Interviewer: The target is peroxisome biogenesis protein 22, from Mesangiospermae.

Target sequence: MHPSIIFLLTICYLSFMSLMQNHATVKPSVVELLLEISKYCDFYLMETVLDDKSEENALMALENAGLFKSGGLMKEKVLFCSSEVGRTSFVRQLESDFHIDASLEIISQLSRFIRCQLFVSSMEGGQLAANVFNSPSLEQFFS

Starting minibinder: MSKEEIIKRLQDEFFREGYIAVQEAAEAGLSEEEAEELLEELMERYKKEAENHGVDIENAVRFLAKMLKYMFKQKANLLKQ

Computed backbone of the complex, before any changes:
């Protein structure tokens, strides 16, 4: 086990938002970044899905993008829930040191429980809370 | 303690100490170059501590330092407004 920090990455926006339409794509730069994060961190990826078929489609899209290749993320680190309430509950139970999300509501709800968060959004504005950072993309934050 | 547990502890401690250090550096008005020097010193301390335990965390602290550098820059920019 190589990672010393537990991350819960709850949204890969482009991948999970389009999976329900069977047109899921994952940006290669995002896959490469997730693979790098998983190398040094105890990293979890979570997605909200409505049914078992959407879950299967999400896993297949991630597999086709190469996320689960040898030395990559273990499939068991990809978690699914049926609601945003389930997502916030799990992040708190996991006690992750760092949480990344594109949902302002989830970031806001977790801001007093999680040590450090990244709000991924193209929206401009001030800092939501002292422990919440902003970036228009994962790539920019990890550059 | 196993080597994996030592690596996890050192990386956690590095990130936690680095997070405080870059926040304080931004509040003190340090330049980006000065903050990078602080992070390099912190990385060297933790790499040496890791060597004392027979483990290597160089790539991990280098990766985590990218996060810390971004956090410094964002905090420093907010304080200029």
């Amino acid at each position: 086990m190589h990672p010393s920090i537990i991350f819960l990455l709850t949204i890969c926006y482009l991948s999970f938002m389009s999976l329900m339409q069977n047109h899921a794509t994952v940006k290669p730069s995002v896959v490469e970044l997730l693979l790098e994060i998983s190398k040094y961190c105890d990293f979890y990826l979570m997605e909200t899905v409505l049914d078992d078929k959407s879950e299967e489609n999400a896993l297949m899209a991630l597999e086709n993008a190469g996320l689960f290749k040898s030395g990559g993320l273990m499939k068991e680190k990809v978690l699914f829930c049926s609601s945003e309430v389930g997502r916030t509950s799990f992040v708190r139970q996991l006690e992750s040191d760092f949480h990344i999300d594109a949902s302002l509501e989830i970031i806001s709800q977790l801001s007093r429980f999680i040590r450090c968060q990244l709000f991924v959004s193209s929206m401009e504005g001030g800092q939501l809370a002292a422990n919440v950072f902003n970036s228009p993309s994962l790539e920019q934050f990890f550059s | 303690m196993s080597k994996e547990e030592i690596i996890k502890r050192l990386q956690d401690e590095f990130f936690r100490e680095g997070y405080i250090a870059v926040q304080e550096a931004a509040e003190a008005g340090l330049s980006e170059e000065e903050a990078e020097e602080l992070l390099e010193e912190l990385m060297e301390r933790y790499k040496k501590e890791a060597e004392n335990h027979g483990v290597d965390i160089e790539n991990a602290v280098r990766f985590l330092a990218k996060m810390l550098k971004y956090m410094f820059k964002q905090k420093a920019n907010l304080l200029k407004q």

All structures and binding outcomes here come from computation, not experiment.

The first mutant carries F63L and Q74Y. What happens?

Designer: Binder Phe63 rests against target Glu36, Ile37, Tyr40 and Phe142, while Gln74 touches target Phe133 and hydrogen-bonds to the Asn134 backbone. The pair is expected to reduce affinity sharply. No reliable binding arrangement emerges, so contacts cannot tell us which substitution is responsible.

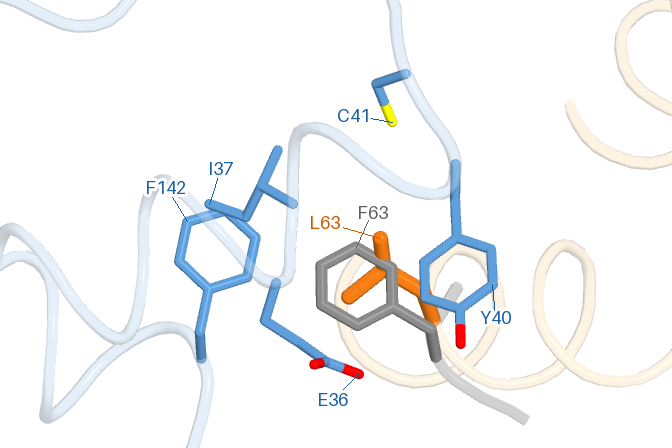
F63L beside target Glu36, Ile37, Tyr40 and Phe142, with the old side chain gray, the new one orange and target residues blue. Throughout, dashed lines are the polar contacts of just the one model drawn; a bond that most other predictions lack is treated as absent in the text.

Interviewer: What about A60V with Q74F?

Designer: Both sit on binder helix 3, Ala60 against target Tyr40 and Gln74 against target Phe133 and Asn134. Predicted affinity is about unchanged, so the start remains the working design. Val60 still meets Tyr40. Phe74 loses the backbone hydrogen bond but reaches target Gln127, and binder Lys66 gains a salt bridge to target Glu36, perhaps compensating.

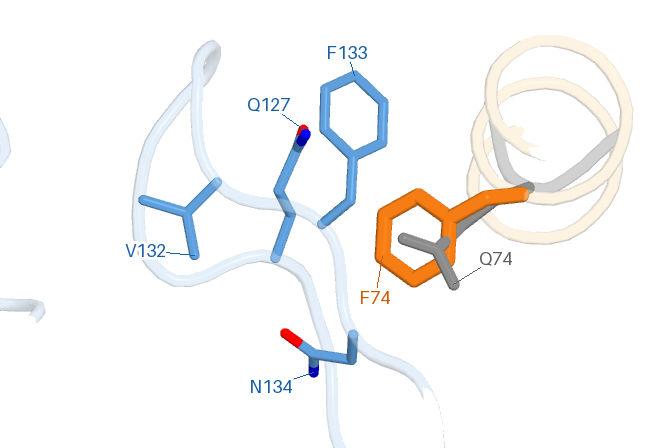
Q74F with target Gln127, Val132, Phe133 and Asn134.

Interviewer: And K8R with K66H?

Designer: Binder Lys8 grazes target Ile6, and Lys66 lies against target Ser143. This mutant is far inferior by the score. Arg8 has no stable contact, His66 meets target Phe142, and the binder shifts, separating its Tyr70 from target Gln140 and its Met71 from target Phe141. That disturbance of helix 3 may explain the drop.

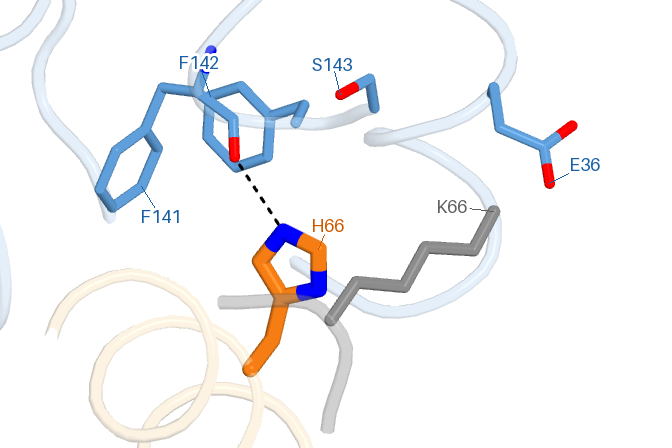
K66H with target Glu36, Phe141, Phe142 and Ser143.

Interviewer: How do M67I and M71I fare?

Designer: Both binder methionines touch target Phe98 and Phe141, with Met67 also reaching Phe142 and Met71 reaching Phe133. The change is expected to reduce affinity. Neither isoleucine reaches Phe98, and binder Tyr70 loses its hydrogen bond to target Ser135, although helix 1 gains contacts. Shorter, branched side chains probably fit this aromatic patch less well.

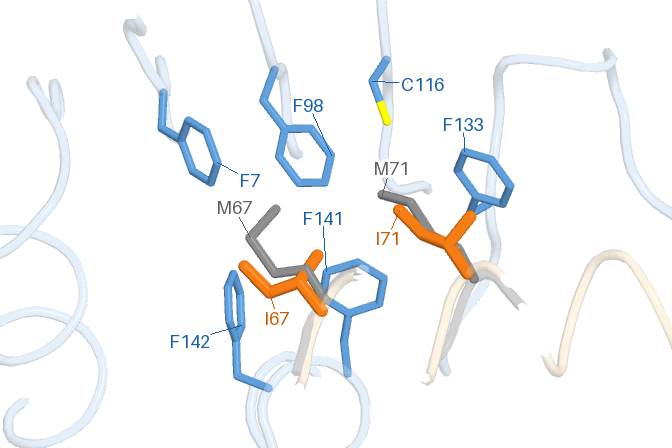
M67I and M71I among target Phe98, Phe133, Phe141 and Phe142.

Interviewer: What do Q11S and N59H do?

Designer: Binder Gln11 brushes target Tyr40, and Asn59 sits against that same ring. Predicted affinity falls steeply. Ser11 and His59 keep those contacts, and binder Asp12 even gains one with target Ile5, so the contacts leave the loss unexplained.

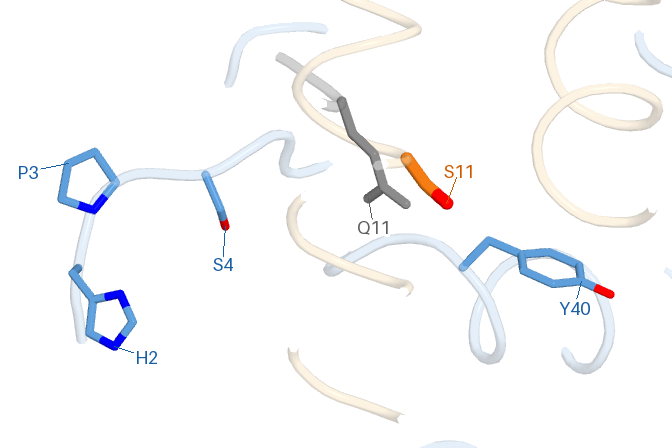
Q11S near target His2, Pro3, Ser4 and Tyr40.

Interviewer: How about Y70L with K75R?

Designer: Binder Tyr70 hydrogen-bonds to target Ser135 and the Asn134 backbone and touches Gln140 and Phe141; Lys75 has no stable partner. The mutant is roughly level with the working design. Leu70 retains only Phe141, but Arg75 reaches target Ala130, and binder Phe15 and Tyr19 engage target Cys116 and Arg115, respectively. These gains may offset the lost bonds.

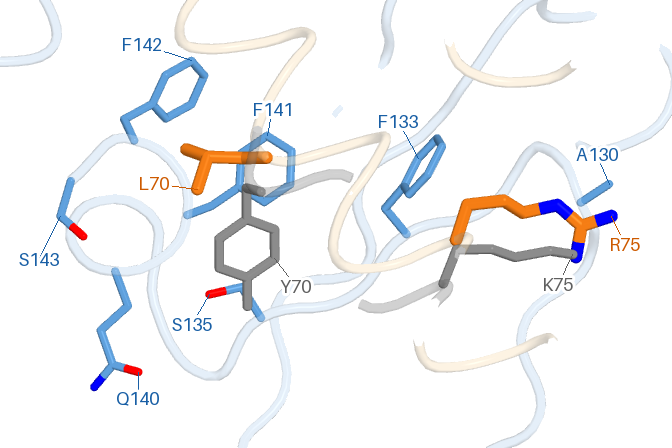
Y70L and K75R with target Ala130, Ser135, Gln140 and Phe141.

Interviewer: What comes of M71A and L78K?

Designer: Binder Met71 nestles among target Phe98, Phe133 and Phe141, while Leu78 meets target Gln127. The pair is expected to reduce affinity greatly, and the binder cannot be placed with confidence. Alanine plausibly leaves a gap among the rings, though Lys78 could also contribute.

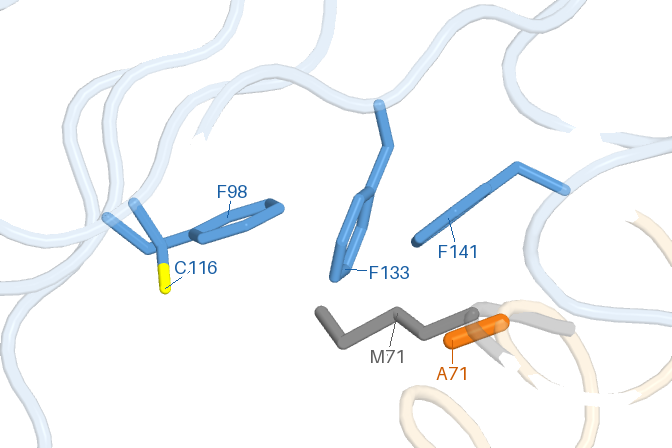
M71A with target Phe98, Cys116, Phe133 and Phe141.

Interviewer: And V22I with Y46F?

Designer: Neither binder residue, Val22 on helix 1 or Tyr46 on helix 2, consistently touches the target. Predicted affinity hardly moves. Binder Tyr19 picks up target Cys116, but both replacements stay off the interface, probably why they matter little.

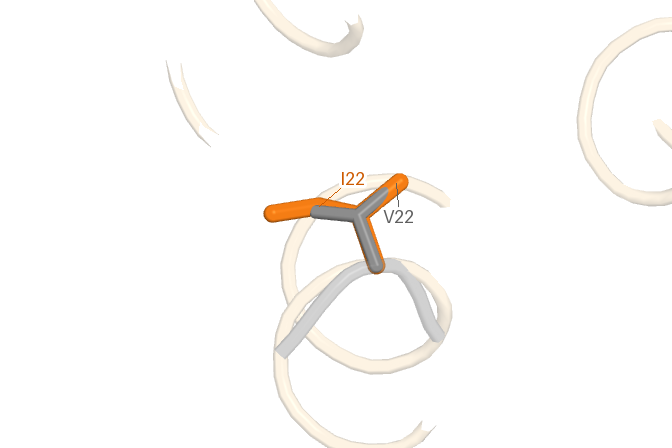
V22I, with no target residue close enough to draw.

Interviewer: What about M67Q with Y70F?

Designer: Binder Met67 contacts target Phe98, Phe141 and Phe142, and Tyr70 bonds to target Asn134 and Ser135. The mutant is inferior by the score. Gln67 loses Phe98, while Phe70, lacking a hydroxyl, touches Ser135 and Phe141 without hydrogen bonds. Either those losses or a polar amide among aromatic rings could be costly.

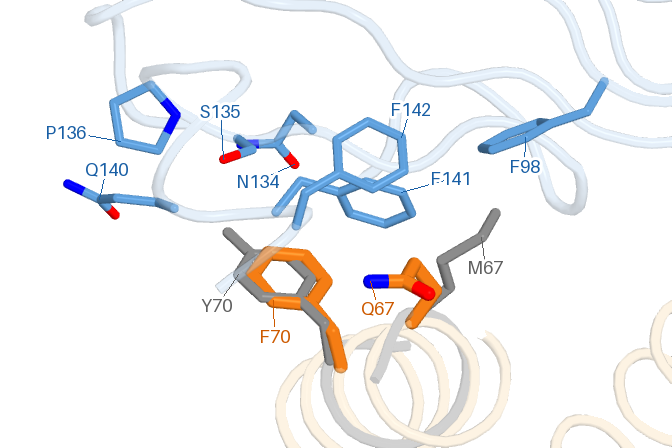
M67Q and Y70F with target Phe98, Asn134, Ser135, Phe141 and Phe142.

Interviewer: How do K8A and L64F compare?

Designer: Binder Lys8 only skims target Ile6, and Leu64 makes no lasting target contact. The pair is expected to enhance affinity and becomes the working design. Ala8 settles against target Ile5 and Ile6, while Phe64 reaches target Phe7, Tyr40 and Cys41. The ring seems to fill space that leucine leaves open, though either substitution may contribute.

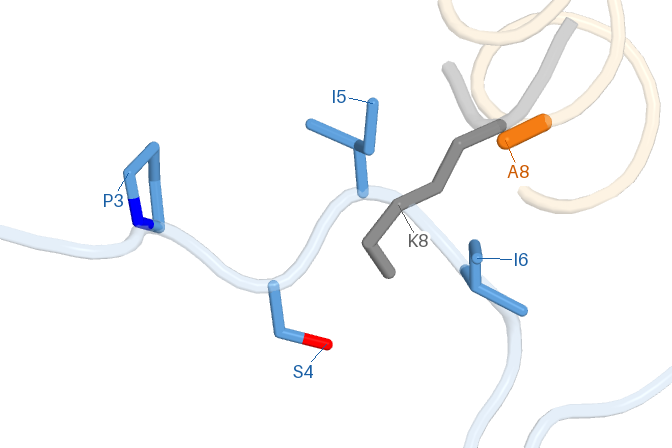
K8A beside target Pro3, Ser4, Ile5 and Ile6.

Interviewer: From there, what do R9I and F64N do?

Designer: Binder Arg9 lightly touches target Ile5, and Phe64 lies against target Phe7, Tyr40 and Cys41. This mutant is inferior by the score. Neither replacement holds a target contact, which supports the idea that a small polar side chain cannot replace the ring at 64.

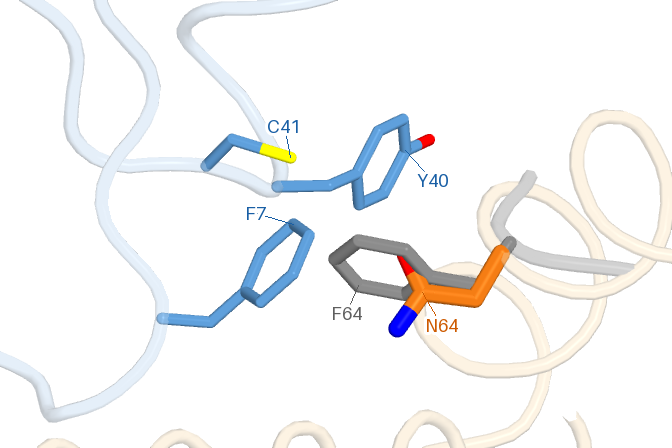
F64N with target Phe7, Tyr40 and Cys41.

Interviewer: And A8K with Q74M?

Designer: Binder Ala8 touches target Ile5 and Ile6, and Gln74 bonds to the backbone of target Asn134. A large reduction in affinity is expected. Lys8 loses that packing, while Met74 meets target Asn131 and Phe133 without the bond. Since the earlier Phe74 mutant tolerates losing that bond, its absence alone is an unlikely explanation.

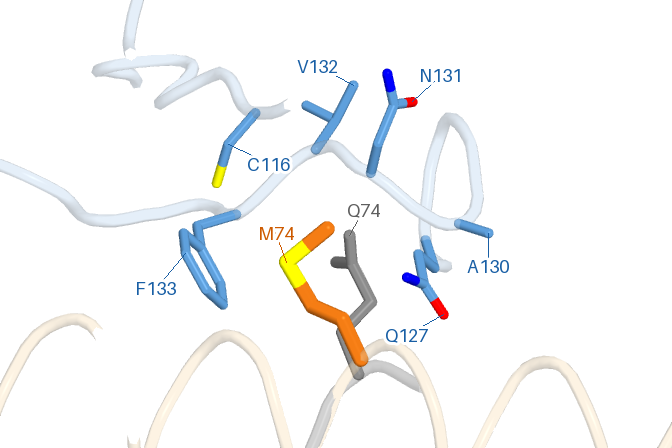
Q74M near target Asn131 and Phe133, with the old binder overlaid on the new pose.

Interviewer: What happens with Y19F and F64W?

Designer: Binder Tyr19 rests on target Cys116 and Phe133, and Phe64 on target Phe7, Tyr40 and Cys41. The pair is expected to reduce affinity. Trp64 keeps the same partners, but binder Phe19 and Met71 both lose Cys116. The bulkier ring or the missing hydroxyl may subtly alter the fit.

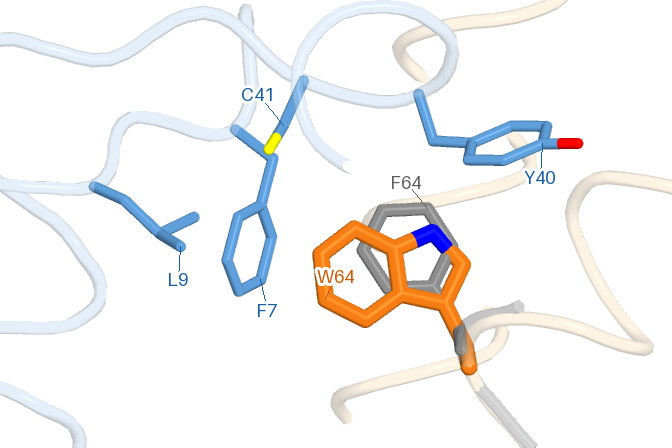
F64W with target Phe7, Leu9, Tyr40 and Cys41.

Interviewer: Suppose F64W comes with F63H instead?

Designer: Binder Phe63 and Phe64 share target Tyr40, with Phe63 also covering target Glu36, Ile37 and Phe142. The mutant is far inferior by the score and yields no dependable complex. A more polar histidine may suit this largely hydrophobic patch poorly, especially beside an enlarged neighbour.

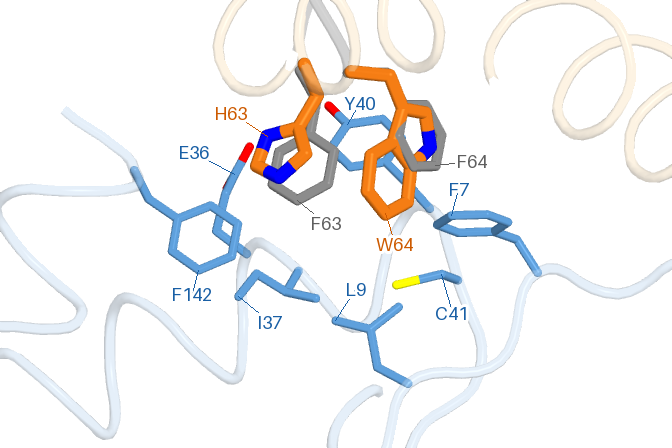
F63H and F64W with target Phe7, Ile37, Tyr40 and Phe142.

Interviewer: What about D12A with A60G?

Designer: Binder Asp12 sits near target Asp97, another negative charge, and Ala60 touches target Tyr40. This mutant is superior by the score and becomes the working design. Ala12 lies against target Phe7, Gly60 only grazes Tyr40, and binder Ala8 loses target Ile5. Trading charge repulsion for nonpolar contact probably helps, although glycine's share is unknown.

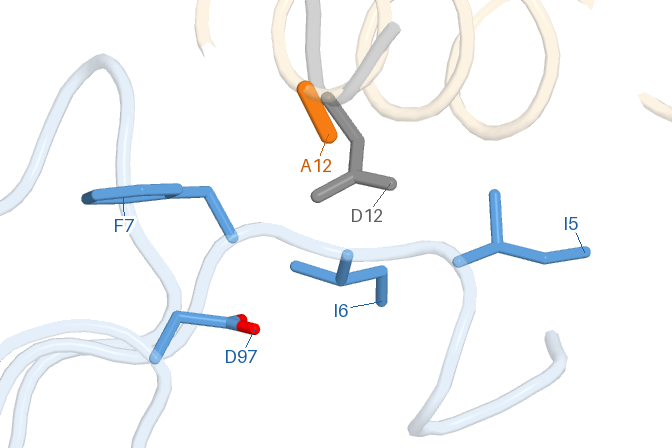
D12A with target Ile5, Ile6, Phe7 and Asp97.

Interviewer: How do F15W and I57V fare?

Designer: Binder Phe15 touches target Phe7, while Ile57, in a loop, has no regular target partner. Expected affinity stays about the same, and neither is kept. Trp15 adds target Cys116 and Val57 remains uninvolved, so the extra contact apparently brings little.

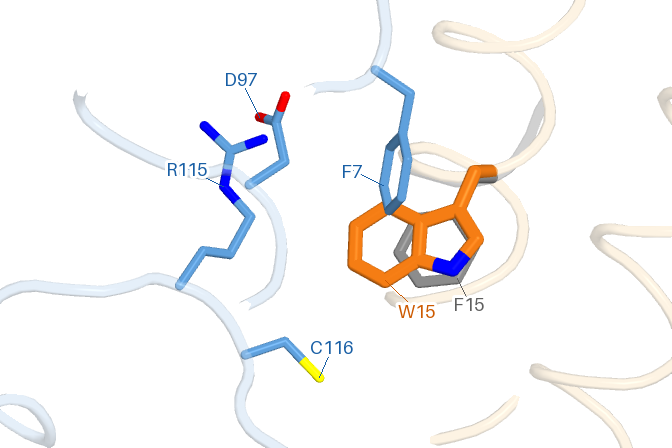
F15W with target Phe7, Asp97, Arg115 and Cys116.

Interviewer: And A8W with F63W?

Designer: Binder Ala8 meets target Ile6, and Phe63 now spans target Glu36, Ile37, Tyr40, Cys41 and Phe142. The mutant is comparable by the score, so the working design stands. Both tryptophans preserve those contacts, and binder Arg16 gains a hydrogen bond to the Ile6 backbone. Both sites seem to have room for a large ring.

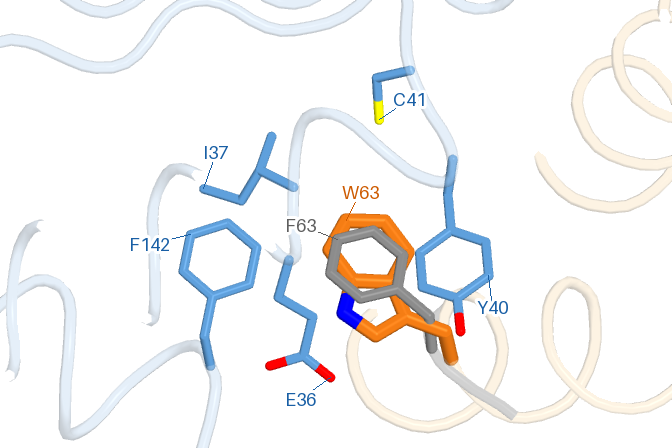
F63W with target Glu36, Ile37, Tyr40, Cys41 and Phe142.

Interviewer: What do F63L and M67A do?

Designer: Binder Phe63 covers that same patch, and Met67 touches target Phe7, Phe98, Phe141 and Phe142. Predicted affinity is essentially unchanged, and the pair is not carried forward. Leu63 loses Cys41, and Ala67 keeps only Phe141 and Phe142. New contacts may compensate: binder Gln11 bonds to the backbone of target Tyr40, and Lys66 meets target Phe142 and Ser143. Leucine at 63 thus appears tolerable in this setting.

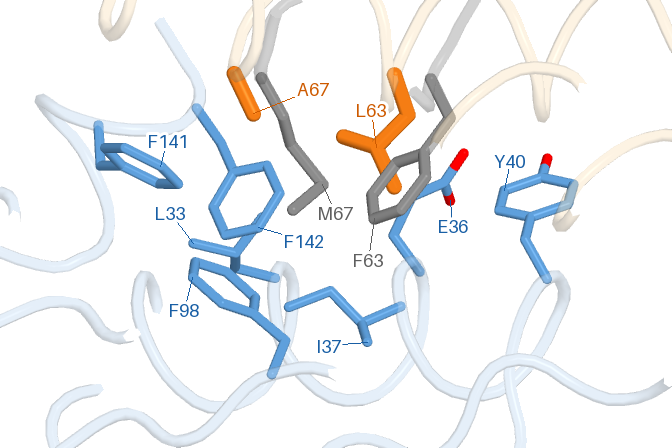
F63L and M67A with target Ile37, Tyr40, Phe98, Phe141 and Phe142.

Interviewer: Which design comes out best overall?

Designer: The one carrying K8A, D12A, A60G and L64F. It is far superior to the start by the score, and its interface is predicted with confidence.

Final sequence: MSKEEIIARLQAEFFREGYIAVQEAAEAGLSEEEAEELLEELMERYKKEAENHGVDIENGVRFFAKMLKYMFKQKANLLKQ

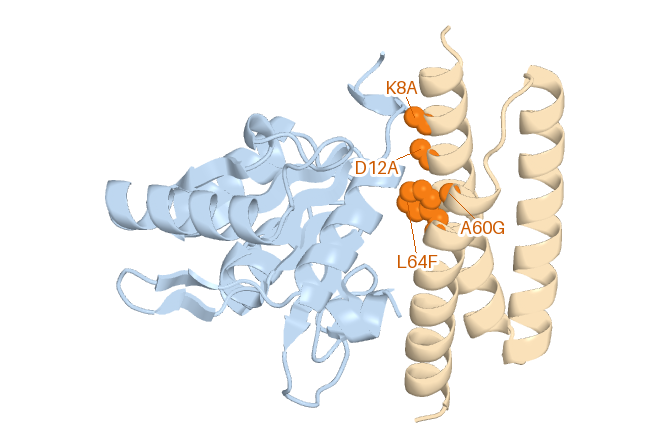
The final complex, with the target pale blue, the binder pale orange and side chains that differ from the start as orange spheres.

Interviewer: What does this target want from a binder?

Designer: The predictions favor broad hydrophobic coverage from binder helix 3, though paired substitutions make individual preferences tentative. Phenylalanine at 64 suits target Phe7, Tyr40 and Cys41. Position 63 takes a sizeable hydrophobic side chain against target Ile37, Tyr40 and Phe142. Flexible methionines at 67 and 71 reach target Phe98 and its aromatic neighbours, although alanine at 67 is tolerated in one pairing. Binder Tyr70 and Gln74 supply hydrogen bonds around target Asn134 and Ser135, which other contacts can apparently replace.

On helix 1, the predictions favor nonpolar residues at 8 and 12, facing target Ile6 and Phe7, while keeping Tyr19 and the salt bridge from Arg16 to target Asp97. They argue against a negative charge near Asp97, polar replacements at 63, 64 or 67, and shortening the side chain at 71.